# Reading an antibody interface with 1,4-dihydroxy-2-naphthoyl-CoA hydrolase

The target is 1,4-dihydroxy-2-naphthoyl-CoA hydrolase from Acetobacteraceae: MSSAPIWKKNATPAMLMARLANSAVSHLGIEITEVGPDYLRAAMPVDHRHVQPWRVLHGGISVVVSETLGSVAATLAAPEGFHCVGMEINANHLAAVPEGGSITAECRAFHTGRSTQVWQTEIRRADGRLACVSRLTCAVVPD

The starting binder is an antibody Fv: VH: QVQLQESGPGLVKPSQTLSLTCSFSGFSLSFAGIAFGWIRQPSGKGLEWLAYIFWNDEKYYNPSLKSRLTISKDTSKNQVSLKITSVTAADTAVYFCARIRINAYDYWGQGTLVTVSS VL: DIQMTQSTSSLSASVGDRVTITCRASQRIARFLAWYQQKPGKAVKLLIYYANKLQSGVPSRFSGSGSGTDYTLTISSLQQEDFATYFCQQWYLVPLTFGQGTKLEIK

Predicted complex (target, then binder):
């Protein structure tokens, strides 16, 4: 069943990547790959920039991916004249991603209220195994 | 000087198990971020990825062949092995091993021909 | 599975020519793409990784570009030693699939 688009602002992956240029997002190689009707998708390699000393994806880097997707999605779902700022994020790390691997991520809304929004991100390995699940709570604030 | 060398039986009869070994030098399997893959190329055809194994023993298999494939490593011998069970003529190919870094095969062996024939 | 298509199976060119080889993915692969060179009697050689990054030791006449589904390998000035078959490969999702190859013949 298709869902109606939840976005109140227009965006393409190219537009979003331009907005994220010259930042931690672009430095880490996080690429938004799809803007669906009610979700965002992204991908990232896992290399020396991303790993902790045992050479698997650092849990904190997964949180950067989730924060990025949730913040972008929340702002796109907010009315014109408003943007979103992150308030709280939690994450559960479920499988290791070795250096040399990669991840994909999908971000979907749990709640898009007038003053708050909640977004969940699922991060998966290239073999489809769930590596991280997280939730970001955002405040909707005036521009 | 990274070097990889495949070793295999040359000829295997149908229904038998094909065993391949990749011996390597110039690096250690215990280095984080290093993995090995097996790729094959049937005569006159393209390359087909079979499996790879990471330094931490994580393994990924081509889903179409997974029930027949086993990849393993022996760090003390600097070797990576592949077994393919129940072979048929369709398994005739040149088999390559290759090292993985940076989401690419940065070093390959020369390949070893395996023929499956009665 | 992600299909990788190299629309040209064979290409003839002269020394000094600019050559472009293309590779198309059946879905977006986020630049998780590598290019390889295969010569008879020699080990396969990595040229380009992550779509546009040159592997150490590869001559600067080789370059890669592209995003989304469409990727290219360019040789800016073809040399005699560049006679080979060139393959792309995606690293986005298992199974890690290859293009069928483009044979470059120097003439």
């Amino acid at each position: 069943m298709s869902s109606a688009p939840i976005w109140k602002k227009n965006a393409t992956p190219a537009m979003l990547m331009a907005r994220l240029a010259n930042s931690a997002v672009s430095h880490l190689g996080i690429e938004i790959t799809e803007v669906g009707p009610d979700y965002l998708r992204a991908a990232m390699p896992v290399d020396h920039r991303h790993v902790q000393p045992w050479r698997v994806l650092h849990g904190g880097i997964s949180v950067v991916v989730s924060e990025t997707l949730g913040s972008v999605a929340a702002t796109l779902a907010a009315p014109e004249g408003f943007h979103c700022v992150g308030m709280e994020i939690n994450a559960n790390h479920l499988a290791a991603v070795p250096e040399g691997g990669s991840i994909t991520a999908e971000c979907r809304a749990f709640h898009t209220g007038r003053s708050t929004q909640v977004w969940q991100t699922e991060i998966r390995r290239a073999d489809g195994r769930l590596a991280c699940v997280s939730r970001l709570t955002c405040a909707v604030v005036p521009d | 000087q990274v070097q990889l060398q495949e070793s295999g039986p040359g000829l295997v009869k149908p229904s038998q198990t094909l065993s391949l070994t990749c011996s390597f030098s110039g690096f250690s399997l215990s280095f984080a971020g290093i993995a090995f893959g097996w790729i094959r190329q049937p005569s006159g055809k393209g390359l087909e990825w079979l499996a790879y194994i990471f330094w931490n023993d994580e393994k990924y298999y081509n889903p179409s062949l997974k029930s027949r494939l086993t990849i393993s490593k022996d760090t003390s011998k600097n070797q990576v092995s592949l077994k393919i069970t129940s072979v048929t003529a369709a398994d005739t190919a040149v088999y390559f091993c290759a090292r993985i870094r940076i989401n690419a095969y940065d070093y390959w062996g020369q390949g070893t021909l395996v023929t499956v024939s009665s | 599975d992600i299909q990788m298509t190299q629309s040209t199976s064979s290409l003839s060119a002269s020394v000094g020519d600019r050559v472009t080889i293309t590779c198309r993915a059946s879905q977006r692969i986020a630049r998780f793409l590598a290019w390889y060179q295969q010569k008879p009697g020699k080990a396969v050689k990595l040229l380009i990784y992550y779509a546009n990054k040159l592997q150490s030791g590869v001559p600067s006449r080789f370059s890669g570009s592209g995003s989304g589904t469409d990727y290219t390998l360019t040789i800016s000035s073809l040399q005699q030693e560049d006679f080979a078959t060139y393959f792309c490969q995606q690293w986005y999702l298992v199974p890690l699939t290859f293009g069928q190859g483009t044979k470059l013949e120097i003439k």

H: and L: mark the antibody's heavy and light chains, each numbered sequentially, and unprefixed residues are the target's. The site combines strand residues, including Glu31, Thr33, Ala43 to Pro45 and Gly100 to Thr104, with loops around Arg55, Pro98 and Arg125 to Asp127.

All structures and binding effects here are computed predictions, not experimental findings. Each round compares a variant with the working design, the best one so far.

## Round 1

The H:Phe54Leu variant binds better than the starting design: agree or disagree? Disagree; it is predicted to bind far worse.

In CDR-H2, H:Phe54 rests against Pro98 and Gly100. The leucine variant cannot be placed reliably on the target, so its contacts are unknown. Phenylalanine stays.

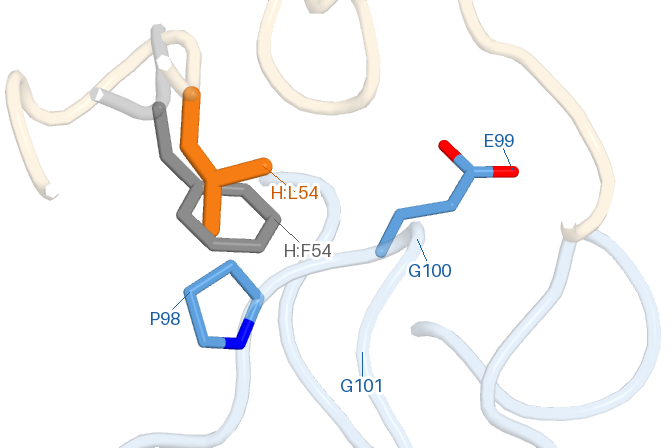
H:Phe54Leu, with the old side chain gray, the new one orange, and target residues Pro98 to Gly101 blue. Throughout, dashed lines are the polar contacts of just the one model drawn; the text follows the consensus of the predictions, so the two can differ.

## Round 2

True or false: L:Tyr92Leu would outperform the working design? True, it is predicted to bind better.

Both side chains touch Thr104 from CDR-L3, but the leucine variant adds a backbone hydrogen bond to Ser102. A smaller hydrophobic group may let the loop settle against this strand. The substitution is carried forward.

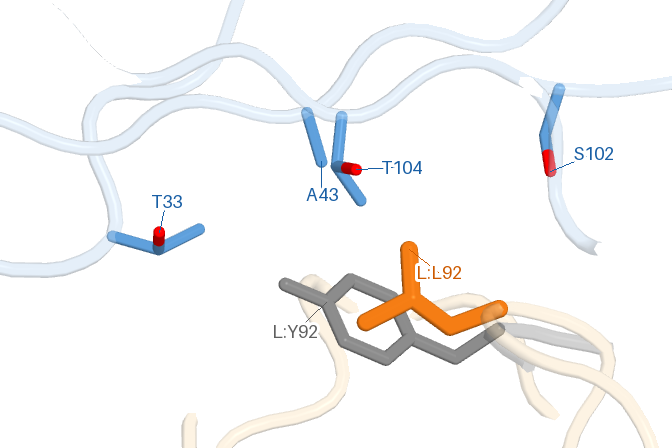
L:Tyr92Leu beside the target's Ser102 and Thr104.

## Round 3

What do H:Phe31Thr and H:Ile102Lys together do to affinity? They raise it, according to the prediction.

Neither position, in CDR-H1 and CDR-H3 respectively, touches the target steadily before or after. Elsewhere, H:Trp55 gains a hydrogen bond to the Glu99 backbone, while L:Leu92 loses its bond to Ser102. This exchange does not clearly explain the gain, and neither substitution can claim it alone. Both join the working design.

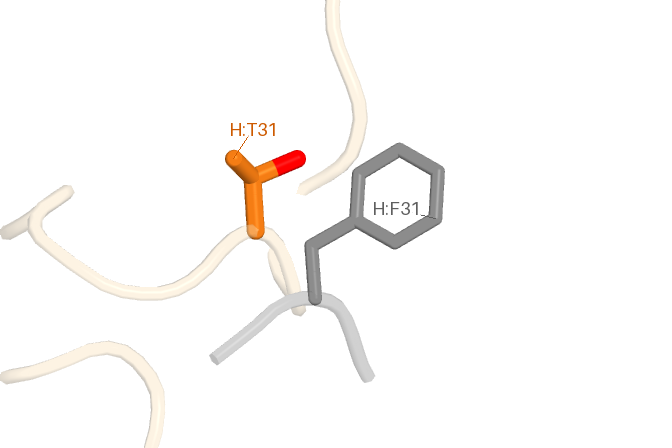
H:Phe31Thr, with no target residue close enough to draw.

## Round 4

Suppose H:Trp55Gln and H:Asn103Leu were present. Would binding be poorer? No, it is expected to be about as good.

Glutamine gives up the tryptophan's contact with Arg55 and its bond to Glu99, and H:Ala32 also leaves Arg55. In CDR-H3, leucine trades a hydrogen bond to the Gly100 backbone for packing against Ser102. The light chain gains contacts with Ala43 and Pro45, perhaps offsetting the losses. Neither substitution is kept.

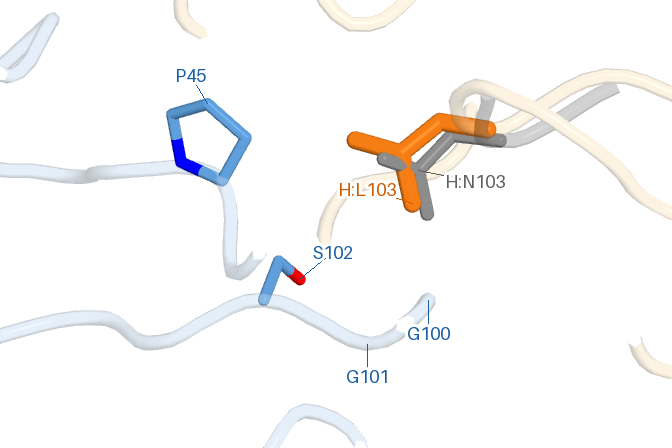
H:Asn103Leu near the target's Pro45 and Gly100 to Ser102.

## Round 5

L:Phe32Leu with L:Val94Tyr makes a better binder: agree or disagree? Disagree; predicted binding is about equal.

In CDR-L1, leucine retains Pro45 but loses the ring's reach to Met44 and Ser102. In CDR-L3, tyrosine preserves valine's packing against Ala126 and Asp127 and its backbone-to-backbone hydrogen bond with Ala126. Such a bond needs no particular side chain, provided the loop stays in place. The working design is unchanged.

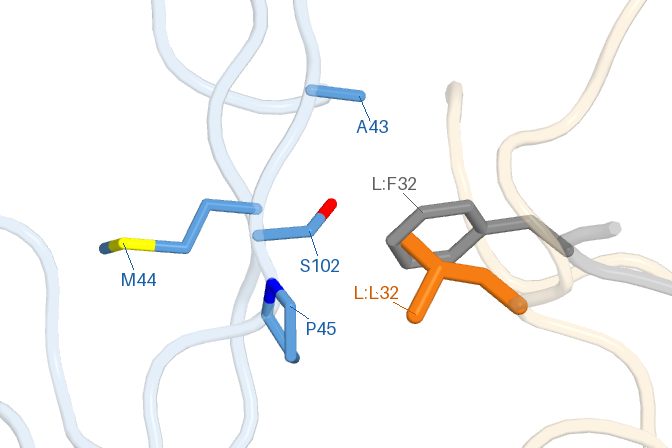
L:Phe32Leu beside the target's Met44, Pro45 and Ser102.

## Round 6

True or false: L:Val94Lys would outperform the working design? False, it is predicted to underperform by a wide margin.

Lysine still touches Ala126, but the backbone bond and the Asp127 contact disappear. Although Asp127 carries the opposite charge, no salt bridge forms. Since bulky tyrosine kept the bond, the cost of partly burying a charge seems likelier than size to be the trouble. Valine stays.

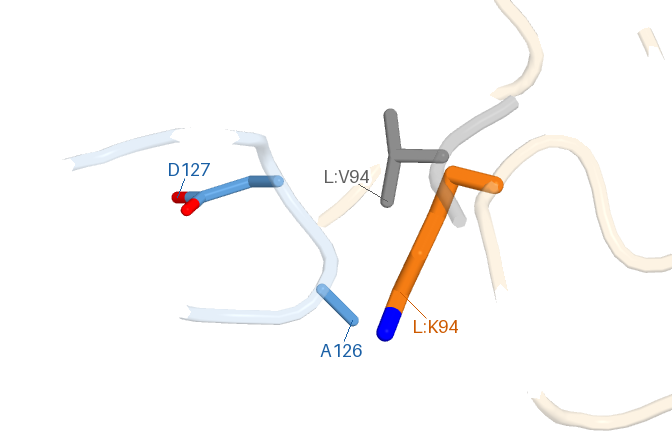
L:Val94Lys beside the target's Ala126 and Asp127.

## Round 7

What does H:Phe54Leu do to affinity in the present working design? It sharply reduces predicted affinity.

The ring covers Pro98, Gly100 and Gly101, whereas leucine reaches only Pro98. Packing also lapses between H:Tyr60 and Arg125, and between L:Val94 and Asp127. Glycines leave the backbone exposed, and a flat aromatic face probably fits that surface better than a branched side chain. The substitution is dropped.

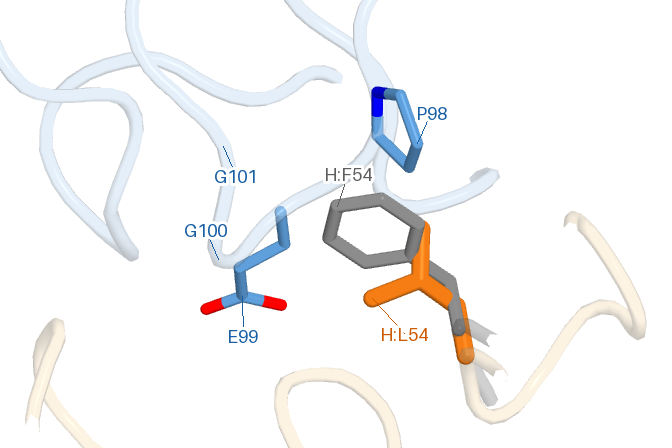
H:Phe54Leu against the target's Pro98 to Gly101.

## Round 8

Suppose H:Tyr60Asp and L:Arg28Tyr were present. Would this be a poorer binder? Yes, a far poorer one in the model.

H:Tyr60, in CDR-H2, hydrogen-bonds to Arg125 and lies against it and Asp127. Aspartate loses Arg125 and brings a negative charge close to Asp127. In CDR-L1, L:Tyr28 touches Thr33 as arginine did. Lost contacts and repulsion at H:60 are plausible causes, though the pairing prevents a firm assignment. Neither is kept.

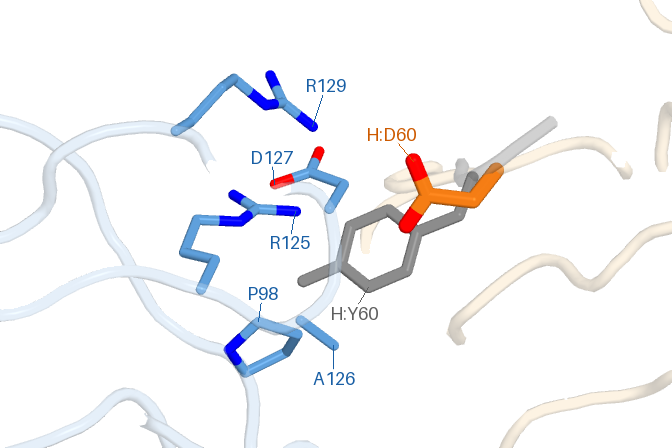
H:Tyr60Asp near the target's Arg125, Ala126 and Asp127.

## Round 9

L:Leu93Ile with L:Val94Ala improves binding: agree or disagree? Disagree; the prediction is about level.

Isoleucine settles against Thr104, which leucine only grazes. Alanine loses valine's packing but holds the backbone bond to Ala126, and H:Tyr60 gains contact with that residue. This suggests the bond matters more than bulk at L:94. The working design stands.

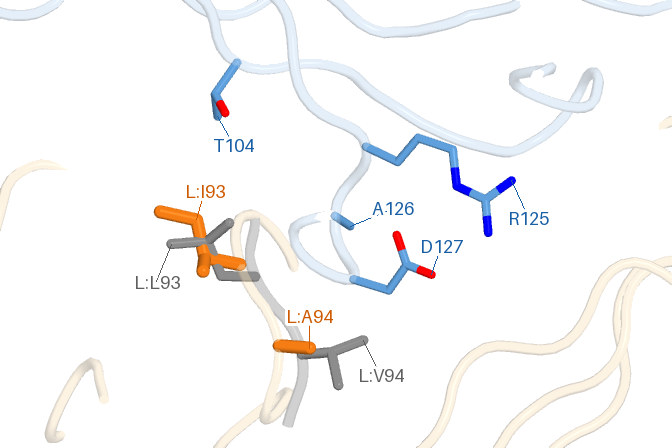
L:Leu93Ile and L:Val94Ala with the target's Thr104 and Arg125 to Asp127.

## Round 10

True or false: H:Glu58Asp with L:Leu93Gly would outperform the working design? False, the two are predicted to tie.

The shorter acid in CDR-H2 loses Pro98, keeps the salt bridge to Arg125 and adds one to Arg129. Glycine removes a side chain that only brushed the target, so there may be little to lose. The pair is set aside.

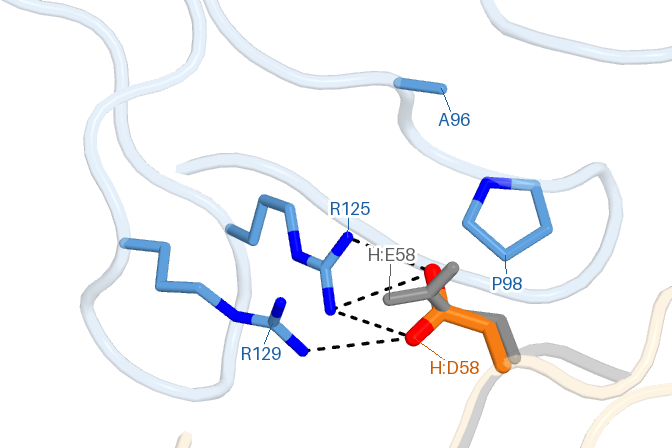
H:Glu58Asp near the target's Pro98, Arg125 and Arg129.

## Round 11

What happens to affinity when H:Phe54Leu accompanies H:Asn103Leu? Predicted affinity falls.

H:Leu54 again reaches Pro98 but neither glycine. H:Leu103 cannot replace asparagine's hydrogen bond to Gly100 and only skims the nearby surface. Both changes remove contacts from the same stretch, a likely reason for the decline. Neither is carried forward.

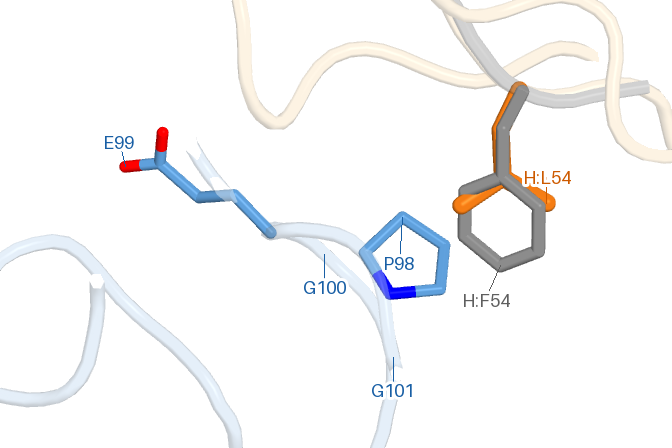
H:Phe54Leu alongside the target's Pro98 to Gly101.

## Round 12

Suppose H:Ile100Asn and L:Trp91Asn were present. Would binding suffer? No, it is predicted to improve.

H:100, in CDR-H3, has no lasting target contact with either side chain, and L:91, in CDR-L3, only grazes Ser102 throughout. H:Tyr60 gains contact with Ala126, but that also happened in round 9's tie. The contacts leave the benefit of these polar replacements unexplained. Both enter the working design.

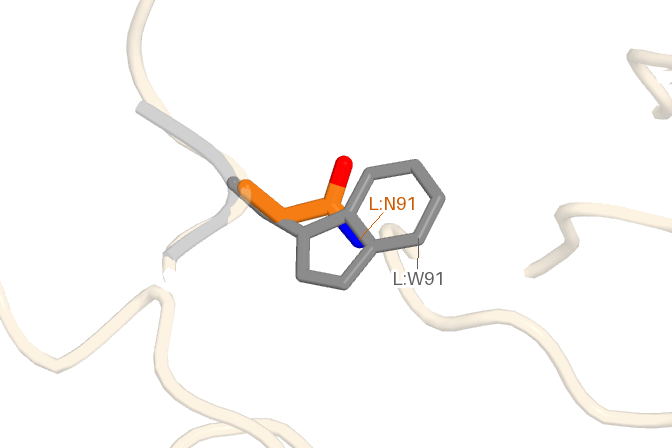
L:Trp91Asn, with no target residue near enough to show.

## Round 13

H:Ala32Tyr with L:Phe32Gln makes a better binder: agree or disagree? Disagree; modelled binding is far worse.

In CDR-H1, tyrosine touches Arg55 as alanine did. L:Gln32 keeps Pro45 but loses Ser102. Despite some new packing elsewhere, H:Phe54 loses Gly101, H:Trp55 its bond to Glu99, and H:Tyr60 its contact with Ala126. Extra bulk at H:32, polarity at L:32, or both could be responsible. Both are discarded.

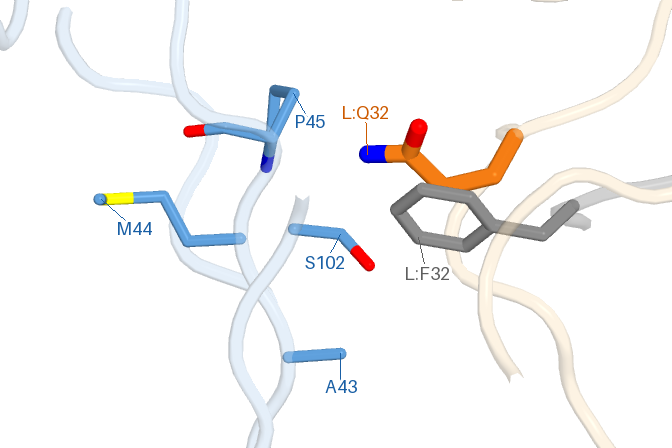
L:Phe32Gln beside the target's Pro45 and Ser102.

## Round 14

True or false: H:Lys59Gln would outperform the working design? False, a tie is predicted.

Although its CDR-H2 neighbours both engage Arg125, H:59 makes no steady target contact as lysine or glutamine. Its charge appears dispensable, and the working design stays as it is.

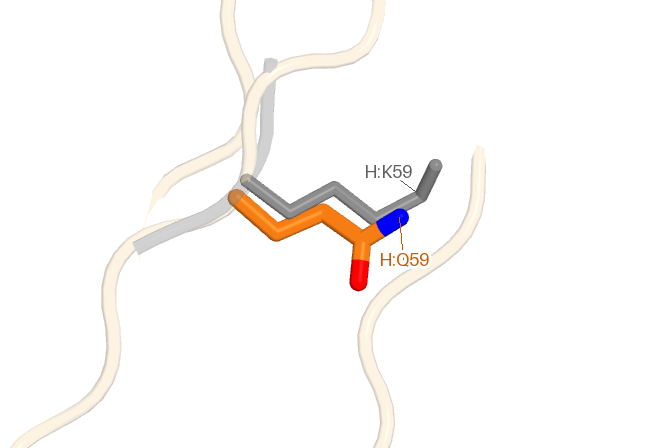
H:Lys59Gln, with no target residue within drawing range.

## Round 15

What do H:Ala32Val and L:Val94Ile do to affinity? They leave predicted affinity about the same.

H:Val32 keeps Arg55 and also reaches Glu99. L:Ile94 preserves valine's packing and backbone bond, while H:Tyr60 loses Ala126. These modest hydrophobic enlargements seem to fit without adding much, and neither is kept.

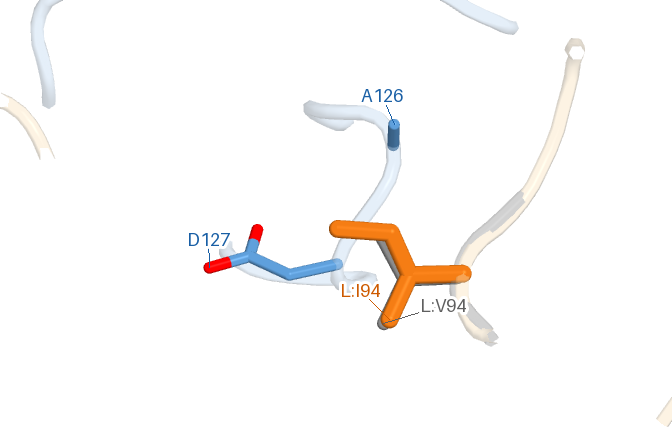
L:Val94Ile beside the target's Ala126 and Asp127.

## Round 16

Suppose H:Lys59Ile were present. Would this be a poorer binder? No, it is expected to be about as good as before.

Isoleucine, like lysine and glutamine, finds no stable contact with the target, which probably explains why such different side chains are tolerated. Lysine remains.

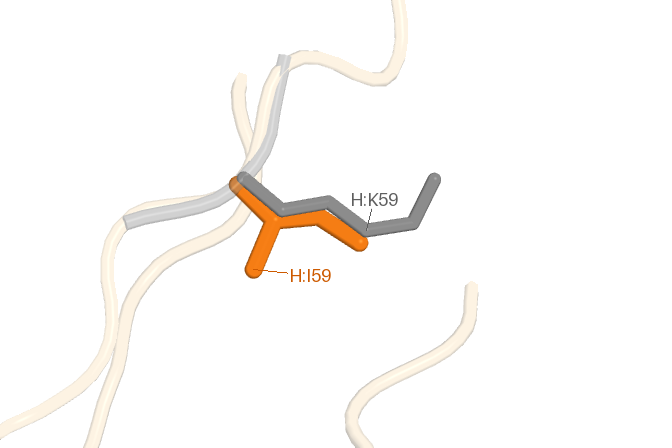
H:Lys59Ile, with no target residue close enough to appear.

## The resulting design

The best design overall is the round 12 variant: VH: QVQLQESGPGLVKPSQTLSLTCSFSGFSLSTAGIAFGWIRQPSGKGLEWLAYIFWNDEKYYNPSLKSRLTISKDTSKNQVSLKITSVTAADTAVYFCARNRKNAYDYWGQGTLVTVSS VL: DIQMTQSTSSLSASVGDRVTITCRASQRIARFLAWYQQKPGKAVKLLIYYANKLQSGVPSRFSGSGSGTDYTLTISSLQQEDFATYFCQQNLLVPLTFGQGTKLEIK

It carries H:Phe31Thr, H:Ile100Asn, H:Ile102Lys, L:Trp91Asn and L:Tyr92Leu. It is predicted to bind far better than the start, with a confidently modelled interface.

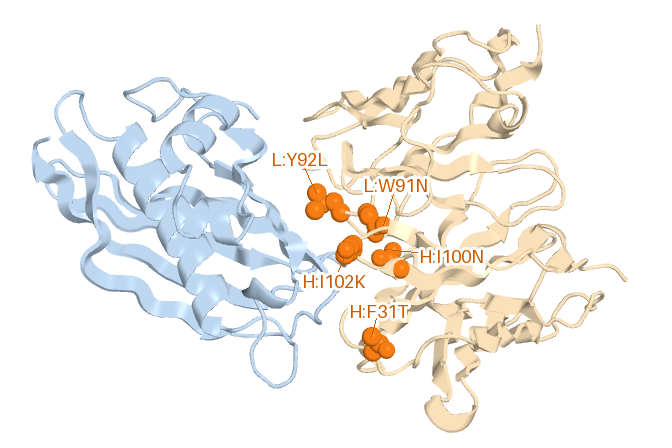
The final complex, with the target pale blue, the binder pale orange, and side chains that differ from the start as orange spheres.

## What this target wants

The predictions favor an aromatic face at H:54 over Pro98, Gly100 and Gly101. Around Arg125 to Asp127, they favor tyrosine at H:60, either acid at H:58, and an uncharged residue at L:94 that preserves the backbone bond to Ala126. Against Thr104, leucine is preferred to tyrosine at L:92.

H:Ala32 and H:Trp55 cover Arg55, and L:Phe32 covers Pro45 and Ser102, though each can change in some pairing without predicted loss. L:Arg28 bonds to the Thr33 backbone, and L:Arg31, never varied, forms a salt bridge with Glu31. Polar replacements at H:31, H:100, H:102 and L:91 are favored despite little direct contact, on evidence from pairs only.

The predictions argue against leucine at H:54 and lysine at L:94. They also disfavor, with less certainty about the individual cause, a negative charge at H:60 beside Asp127 and the combination of a bulky H:32 with a polar L:32.